Mutating a minibinder against a bacterial VOC domain-containing protein

Target, a VOC domain-containing protein from Bacteria: MLKIGSVVWGVRDVPQATEFWTRALDYRVRKNPDETWAILVPREGPGVPLALNLVGSDKPKRHHLDLYAGDQAAEVERLLGLGATRVDWRYPEGADSVVLADPDGNRFCVVQE

Starting minibinder: GLKKYLIRSRIYIGDDVKEEDEYYYLKTLDEALEIAFKIQRELYNKYVEDNDDAELSITVYEIN

Here is the predicted structure of the unmutated complex.
């Protein structure tokens, strides 16, 4: 039996990613001893930690992370305002997700609940 | 006491996937994450840094 302990998210700029992801998810910083990594958790209650880890490349990257939204369009606009960018993506017919990139270029999906 | 952790890595290169699972007996999630950070940096440098078609996914699981 498995329990998800954390998603591990590679970034090139841990302070910048911490600022984006705490705002995007309404998470708090649980641990951030230096600029090489940070652990973000929900402000209250249960939820999956997001662990940010410094990787040395500025090349675009992709990760598999789905964020479920009650109002996908509103969340997409909010995330763009926080520094996310749209990705030129080929969606299958009937797709219920939008692909965005964080400030490091890491891709994630916003999925309509 | 010790808990069992799985650090699951998936390296996607185009349509191919490489799967690397590593198991550890550790006291805390934070110990598992520190190992996962090193693994991620190693795999990223090896497979992803210079390959625009590559993705890396790492998840840490606790096994009861």
């Amino acid at each position: 039996m498995l329990k998800i302990g954390s998603v591990v998210w590679g970034v090139r700029d841990v302070p910048q990613a911490t600022e984006f992801w705490t705002r995007a998810l309404d998470y708090r910083v649980r641990k951030n001893p230096d600029e090489t990594w940070a652990i973000l958790v929900p402000r209250e209650g249960p939820g999956v930690p997001l662990a940010l880890n410094l990787v040395g490349s500025d090349k675009p990257k992709r990760h598999h992370l789905d964020l479920y939204a009650g109002d996908q369009a509103a969340e997409v606009e909010r995330l763009l305002g926080l520094g996310a960018t749209r990705v030129d993506w080929r969606y299958p017919e009937g797709a219920d997700s939008v692909v965005l990139a964080d400030p490091d270029g890491n891709r994630f999906c916003v999925v309509q609940e | 006491g010790l808990k069992k952790y799985l650090i699951r890595s998936r390296i996607y290169i185009g349509d191919d996937v490489k799967e690397e699972d590593e198991y550890y007996y550790l006291k805390t999630l934070d110990e598992a994450l520190e190992i996962a950070f090193k693994i991620q940096r190693e795999l990223y440098n090896k497979y992803v840094e210079d390959n625009d078609d590559a993705e890396l996914s790492i998840t840490v699981y606790e096994i009861n």

All structures and changes in binding described here are computed predictions, and none has been measured.

Q: The starting design is the first incumbent, meaning the best design so far. Would the binder mutation Q40Y be predicted to give a better binder?

A: No, a worse one. Q40, on the binder's helix, hydrogen-bonds to the backbone of target V8 and to target N53, and rests against target V55. With tyrosine, the complex cannot be modelled with confidence, so there are no reliable new contacts to compare. A plausible inference is that a rigid ring cannot fit where the slender glutamine amide reaches its polar partners. Q40 stays.

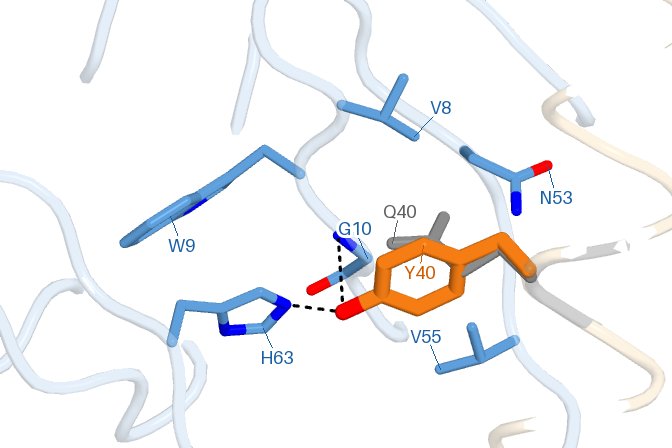
Q40Y, with the old side chain in gray, the new one in orange and target V8, W9, G10, N53, V55 and H63 in blue. These views use one predicted model apiece and draw its polar contacts as dashes; the text goes by what most predictions agree on, which may be fewer bonds.

Q: Is I58M expected to be harmful or helpful to the complex with the target?

A: Helpful, by prediction. Position 58 lies on the binder's third strand, where isoleucine pairs backbone to backbone with target V8 and also leans on that residue. Methionine does both, and elsewhere binder D30 gains contact with target K31. These contacts do not clearly explain the gain, though an unbranched, flexible side chain may settle against the valine more easily. This candidate becomes the incumbent.

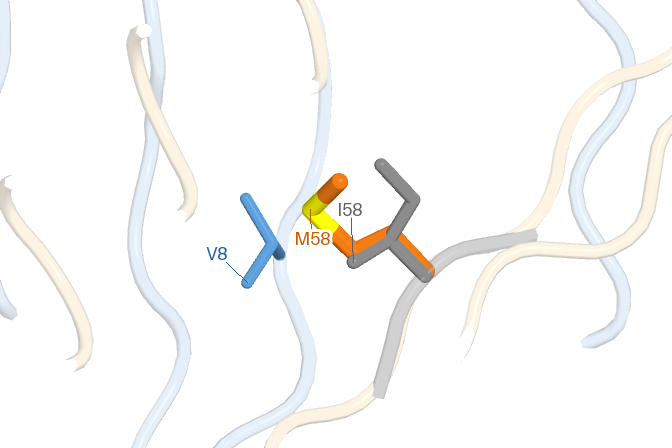
I58M beside target V8.

Q: Is L29P a neutral change as far as predicted binding goes?

A: No, it is detrimental in the model. Binder L29 reaches from the helix to target G5, which has no side chain and so leaves room for a neighbour to lie against the backbone. Proline makes no lasting contact with the target. It also lacks the amide hydrogen used in helical hydrogen bonding, so strain in the helix may add to the lost packing. The incumbent keeps L29.

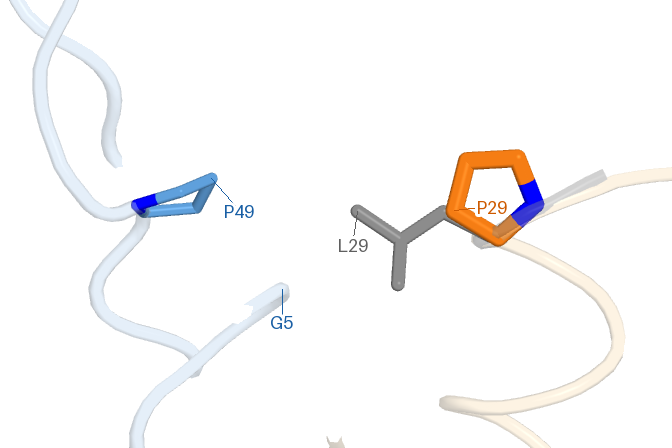
L29P with target G5 and P49.

Q: How would you characterise the computed effect of R41D on binding?

A: Favourable: predicted binding improves. In the incumbent, R41 on the helix hydrogen-bonds to target N53 and to the backbone of target T36 and L54. Aspartate gives these up, sitting instead against target V55 and hydrogen-bonding to the backbone of target G56. Binder E49 and E55 also gain hydrogen bonds to target S57 and H64 respectively, although E49 comes close to the like charge of target D58.

A carboxylate can accept a hydrogen bond from a backbone NH, which arginine's side chain cannot, and this may help seat the target's loop against the binder. R41D is carried forward.

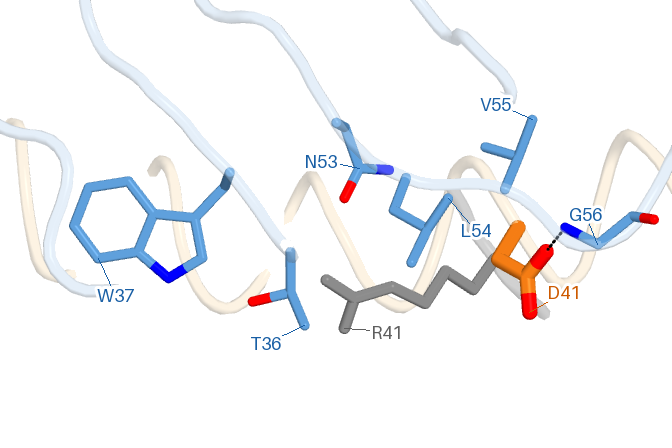
R41D among target T36, W37, N53, L54, V55 and G56.

Q: Would ordering E34M+Y44L be expected to give me a better binder than I have now?

A: Yes, a better binder is predicted. Both positions are on the helix. E34 has no stable partner on the target, whereas M34 lies against target W37, and methionine is well suited to an aromatic surface. Y44 contacts target V55, K61 and H63, with a hydrogen bond to the histidine. L44 keeps V55 and K61 but lets go of H63.

The new nonpolar contact may outweigh the lost bond, or leucine may simply fit better. The mutations arrive together, so neither can take the credit alone. Both join the incumbent.

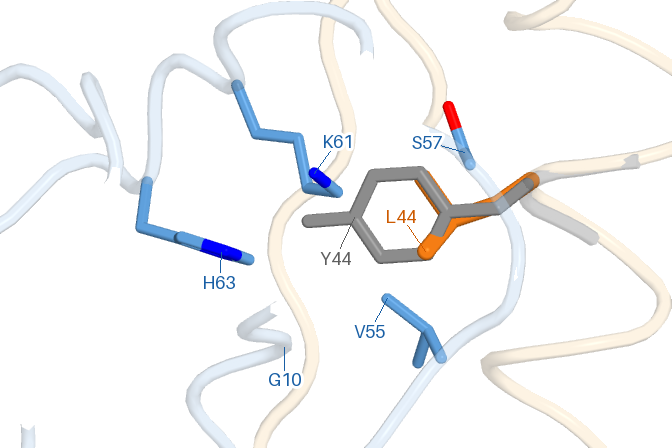
Y44L with target G10, V55, S57, K61 and H63.

Q: Is D41L harmful or helpful to the modelled complex?

A: Harmful. Leucine still touches target V55 from the helix, but it cannot make the aspartate's hydrogen bond to the backbone of target G56. Elsewhere, binder F37 gains contact with target L52, and binder Y12 parts from target H64. Aspartate now outperforms both arginine and leucine here and is the only one of them to bond to G56, which suggests that this particular bond matters. D41 remains.

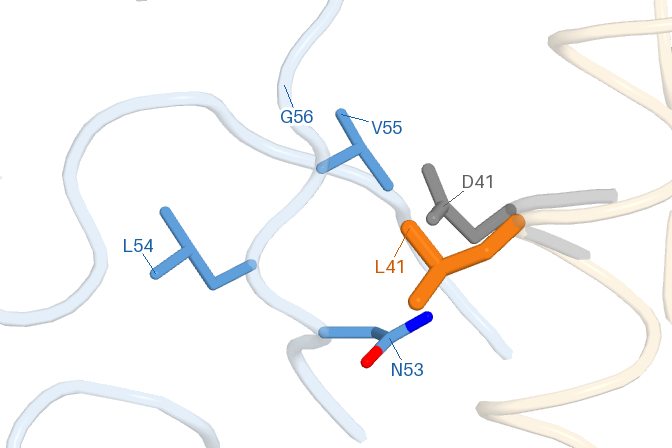
D41L next to target N53, L54, V55 and G56.

Q: As far as predicted binding goes, is L29M neutral?

A: Yes, roughly neutral. Methionine covers target G5 as leucine does. Binder D52 picks up a hydrogen bond involving backbone with target K61, and binder Y12 loses touch with target H64, with little net effect. Set beside the proline result, this suggests that position 29 needs a helix-friendly, nonpolar residue that reaches G5, with some freedom of shape. The incumbent is unchanged.

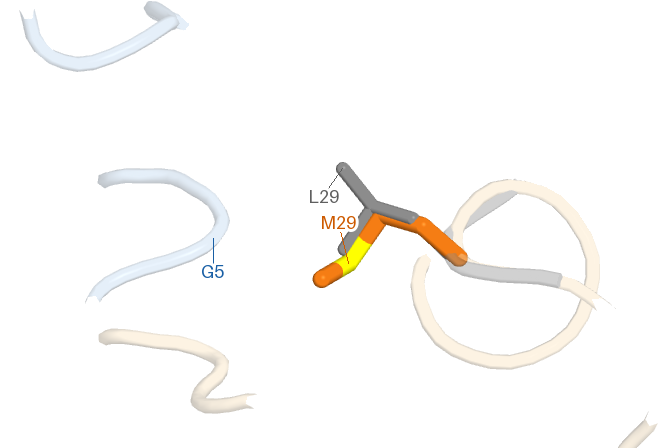
L29M beside target G5.

Q: What effect is M34W+D50Y predicted to have on binding to the target?

A: An unfavourable one: computed binding suffers. On the helix, tryptophan fails to hold the contact that M34 makes with target W37 and finds no other steady partner. In the binder's loop, D50 has no persistent target contact, and Y50 only grazes target K59. Losing the packing on W37 is the likelier cause, though the pair cannot be separated. A larger hydrophobic side chain does not guarantee more contact. Neither mutation is kept.

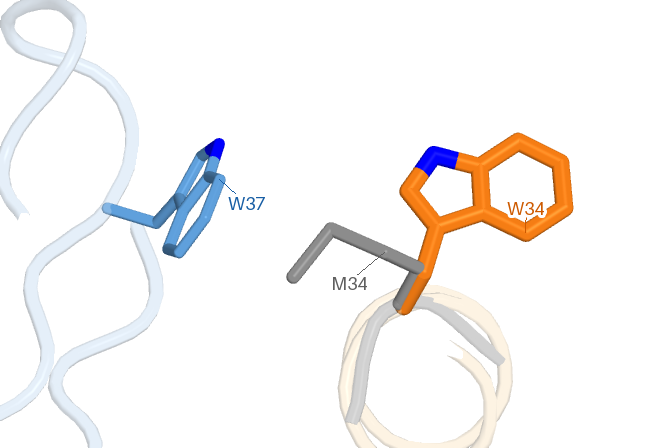
M34W beside target W37.

Q: Would L44V+E55Q give a better predicted binder than the incumbent?

A: No, a worse one. V44 still meets target V55 but exchanges target K61 for S57. On the third strand, Q55 retains glutamate's hydrogen bond to target H64 but no longer lies against target R62. Binder D41 also loses its contacts with target V55 and G56, bonding to target N53 instead, while binder E49 gains packing against target S57.

The shorter valine may disturb how the target's loop sits, and removing a negative charge beside R62 may also cost something. Neither mutation is isolated, and both are dropped.

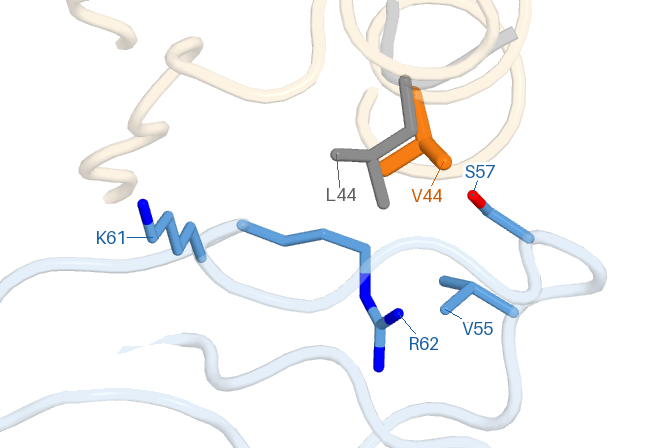
L44V with target V55, S57, K61 and R62.

Q: Does L33A+L44A harm or help the predicted complex?

A: It harms it greatly. Binder L33 fills a patch formed by target S6, I39 and A51, whereas alanine only brushes I39. Further along the helix, A44 has no steady contact in place of leucine's packing on target V55 and K61. New contacts from binder F37 to target L52 and from binder E55 to target H64 do not compensate. The two truncations probably leave the helix poorly packed against the target, although each one's share is unknown. Both leucines stay.

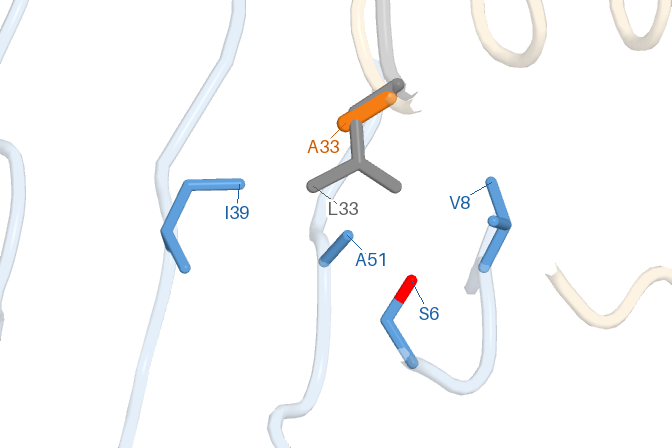
L33A with target S6, V8, I39 and A51.

Q: Is F37N+D50E a neutral change for modelled binding?

A: No, it is strongly detrimental. Binder F37 sits on the helix among target V8, W37, A51 and N53. Asparagine keeps the backbone-mediated hydrogen bond and the contact with N53, but abandons the nonpolar residues. Loop position 50 has no regular target partner as either aspartate or glutamate. The contacts therefore point to the loss of the phenyl ring from a largely hydrophobic pocket, though F37N is not tested alone. The candidate is set aside.

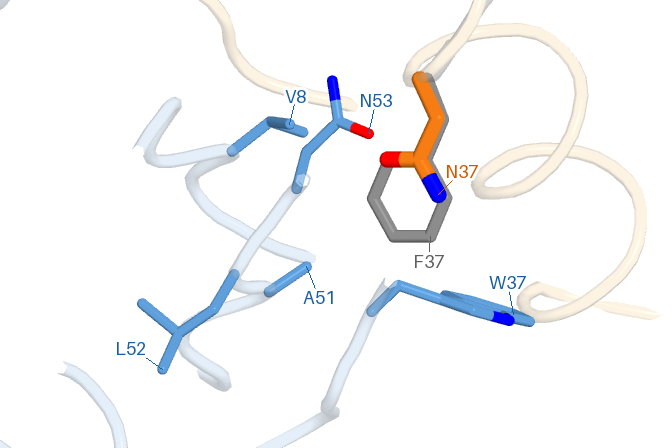
F37N among target V8, W37, A51, L52 and N53.

Q: How would you characterise the predicted effect of E49D+E55T?

A: Favourable: modelled binding improves. In the binder's loop, D49 keeps the hydrogen bond to target S57 and now packs against it too, while giving up a backbone-mediated bond to target K59. On the third strand, T55 stays against target R62 but drops the hydrogen bond to target H64.

Around them, binder V48, N51 and A54 all gain hydrogen bonds involving backbone with target K59, while binder D52 loses its salt bridge to that lysine and binder Y12 leaves target H64. The shorter side chains may let the two proteins' loops nestle together, but which mutation is responsible is unresolved. This candidate takes over as the incumbent.

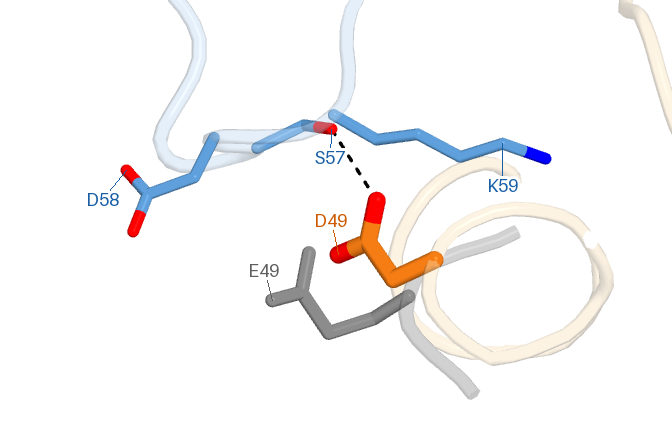
E49D with target S57, D58 and K59.

Q: Should I expect a better binder from ordering D49L+T59H?

A: No, the prediction is for a worse one. L49 still touches target S57 but cannot hydrogen-bond to it through its side chain, and binder L44 loses a contact it has with that serine in the incumbent. On the third strand, T59 only skims target I4, S6 and V7, whereas histidine packs against V7. The missing polar bond could explain the decline, as could replacing threonine, which favours strands. Neither mutation is carried forward.

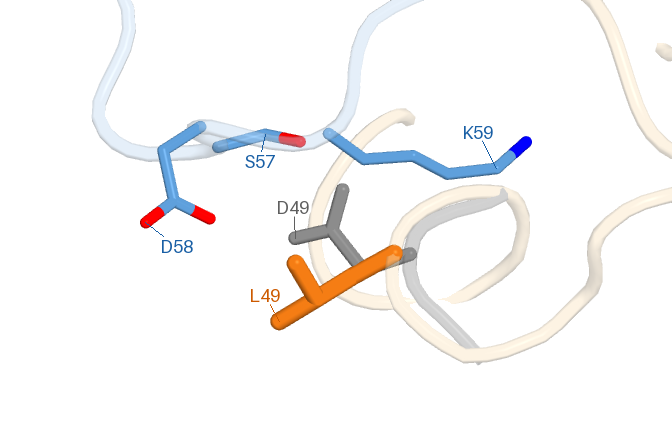
D49L with target S57, D58 and K59.

Q: Is L33I predicted to be harmful or helpful to the complex?

A: Neither; it comes out roughly neutral. From the helix, isoleucine keeps leucine's contacts with target S6 and I39 but not with A51, while binder F37 gains contact with target L52. The patch seems to accept either branching pattern when the nonpolar bulk is preserved, which also fits the poor result of the candidate containing A33. The incumbent retains L33.

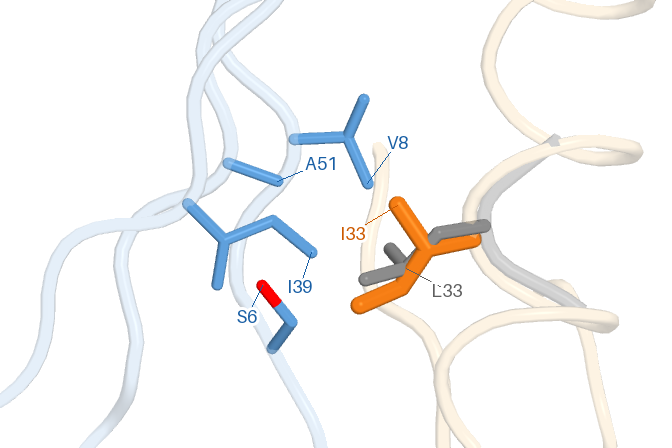
L33I with target S6, V8, I39 and A51.

Q: Does L29N+F37M leave predicted binding unaltered?

A: No, it is detrimental. N29 no longer covers target G5 and makes only glancing contact with target S6. M37 keeps target W37 and N53, including the backbone-mediated hydrogen bond, but does not reach V8 or A51. Between them on the helix, binder L33 loses target S6 and A51. The whole face appears to loosen, perhaps because asparagine is too short and polar and methionine lacks the breadth of a ring. The blame cannot be divided, and both are discarded.

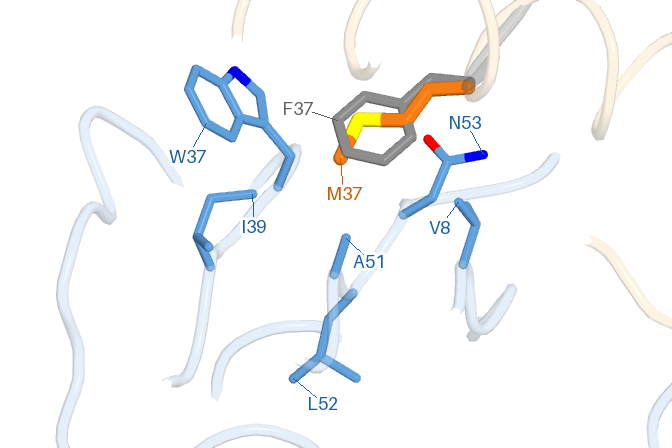
F37M among target V8, W37, I39, A51, L52 and N53.

Q: What is the computed effect of D30S+Y61E on binding to the target?

A: Very unfavourable: predicted binding suffers badly. In the incumbent, D30 on the helix forms salt bridges with target R30 and K31, and Y61 on the third strand lies across target L2, K3 and I4. The candidate yields no trustworthy model of the complex, so its contacts are unknown. Serine cannot form salt bridges, and glutamate puts a charge where a ring covered mostly nonpolar residues. Either change, or both, could be responsible, and neither is kept.

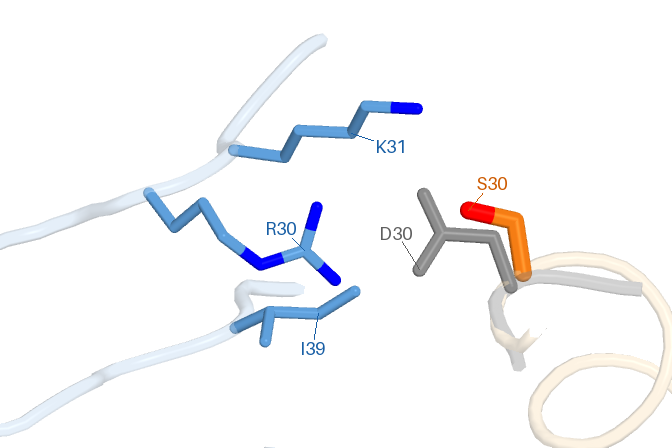
D30S, with the candidate laid onto the incumbent's pose, beside target R30, K31 and I39.

The best design overall carries E34M+R41D+Y44L+E49D+E55T+I58M. It is predicted to bind far better than the starting design, and its interface is modelled with confidence.

Final minibinder: GLKKYLIRSRIYIGDDVKEEDEYYYLKTLDEALMIAFKIQDELLNKYVDDNDDATLSMTVYEIN

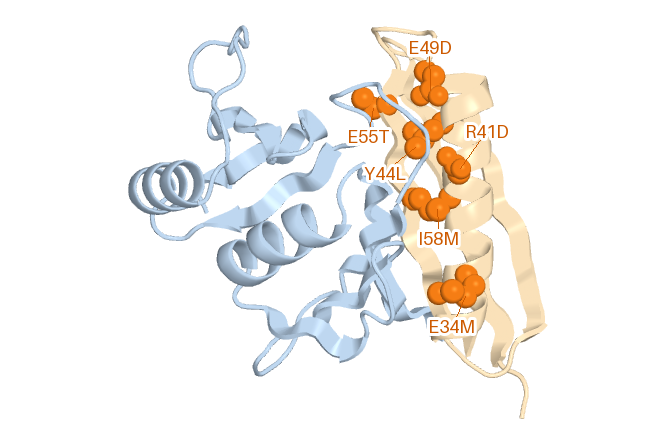
The whole final complex, with the target in pale blue, the binder in pale orange and the side chains that differ from the start as orange spheres.

For this target, the predictions favour a binder that pairs a strand with the target's first strand and lays a helix alongside. Binder M58, V60, E62 and N64 make the backbone pairing from target V8 back to M1. Methionine is preferred to isoleucine at 58, and Y61 covers target L2, K3 and I4.

On the helix, they favour nonpolar side chains of well-matched size: leucine or methionine at 29 over target G5, leucine or isoleucine at 33 against target S6 and I39, and phenylalanine at 37 among target V8, W37, A51 and N53. Methionine at 34 and leucine at 44, against target W37 and V55 respectively, are favoured as a pair.

The favoured polar residues each have particular partners: binder D30 with target R30 and K31, Q40 with target N53 and the V8 backbone, D41 with the target G56 backbone, and D49, gained together with T55, with target S57.

The predictions argue against proline at 29, tyrosine at 40, and leucine or arginine at 41. With less certainty, because the evidence comes from paired mutations, they also argue against shrinking 33 or 44, putting tryptophan at 34, losing the ring at 37 or 61, and removing the carboxylate at 30 or 49.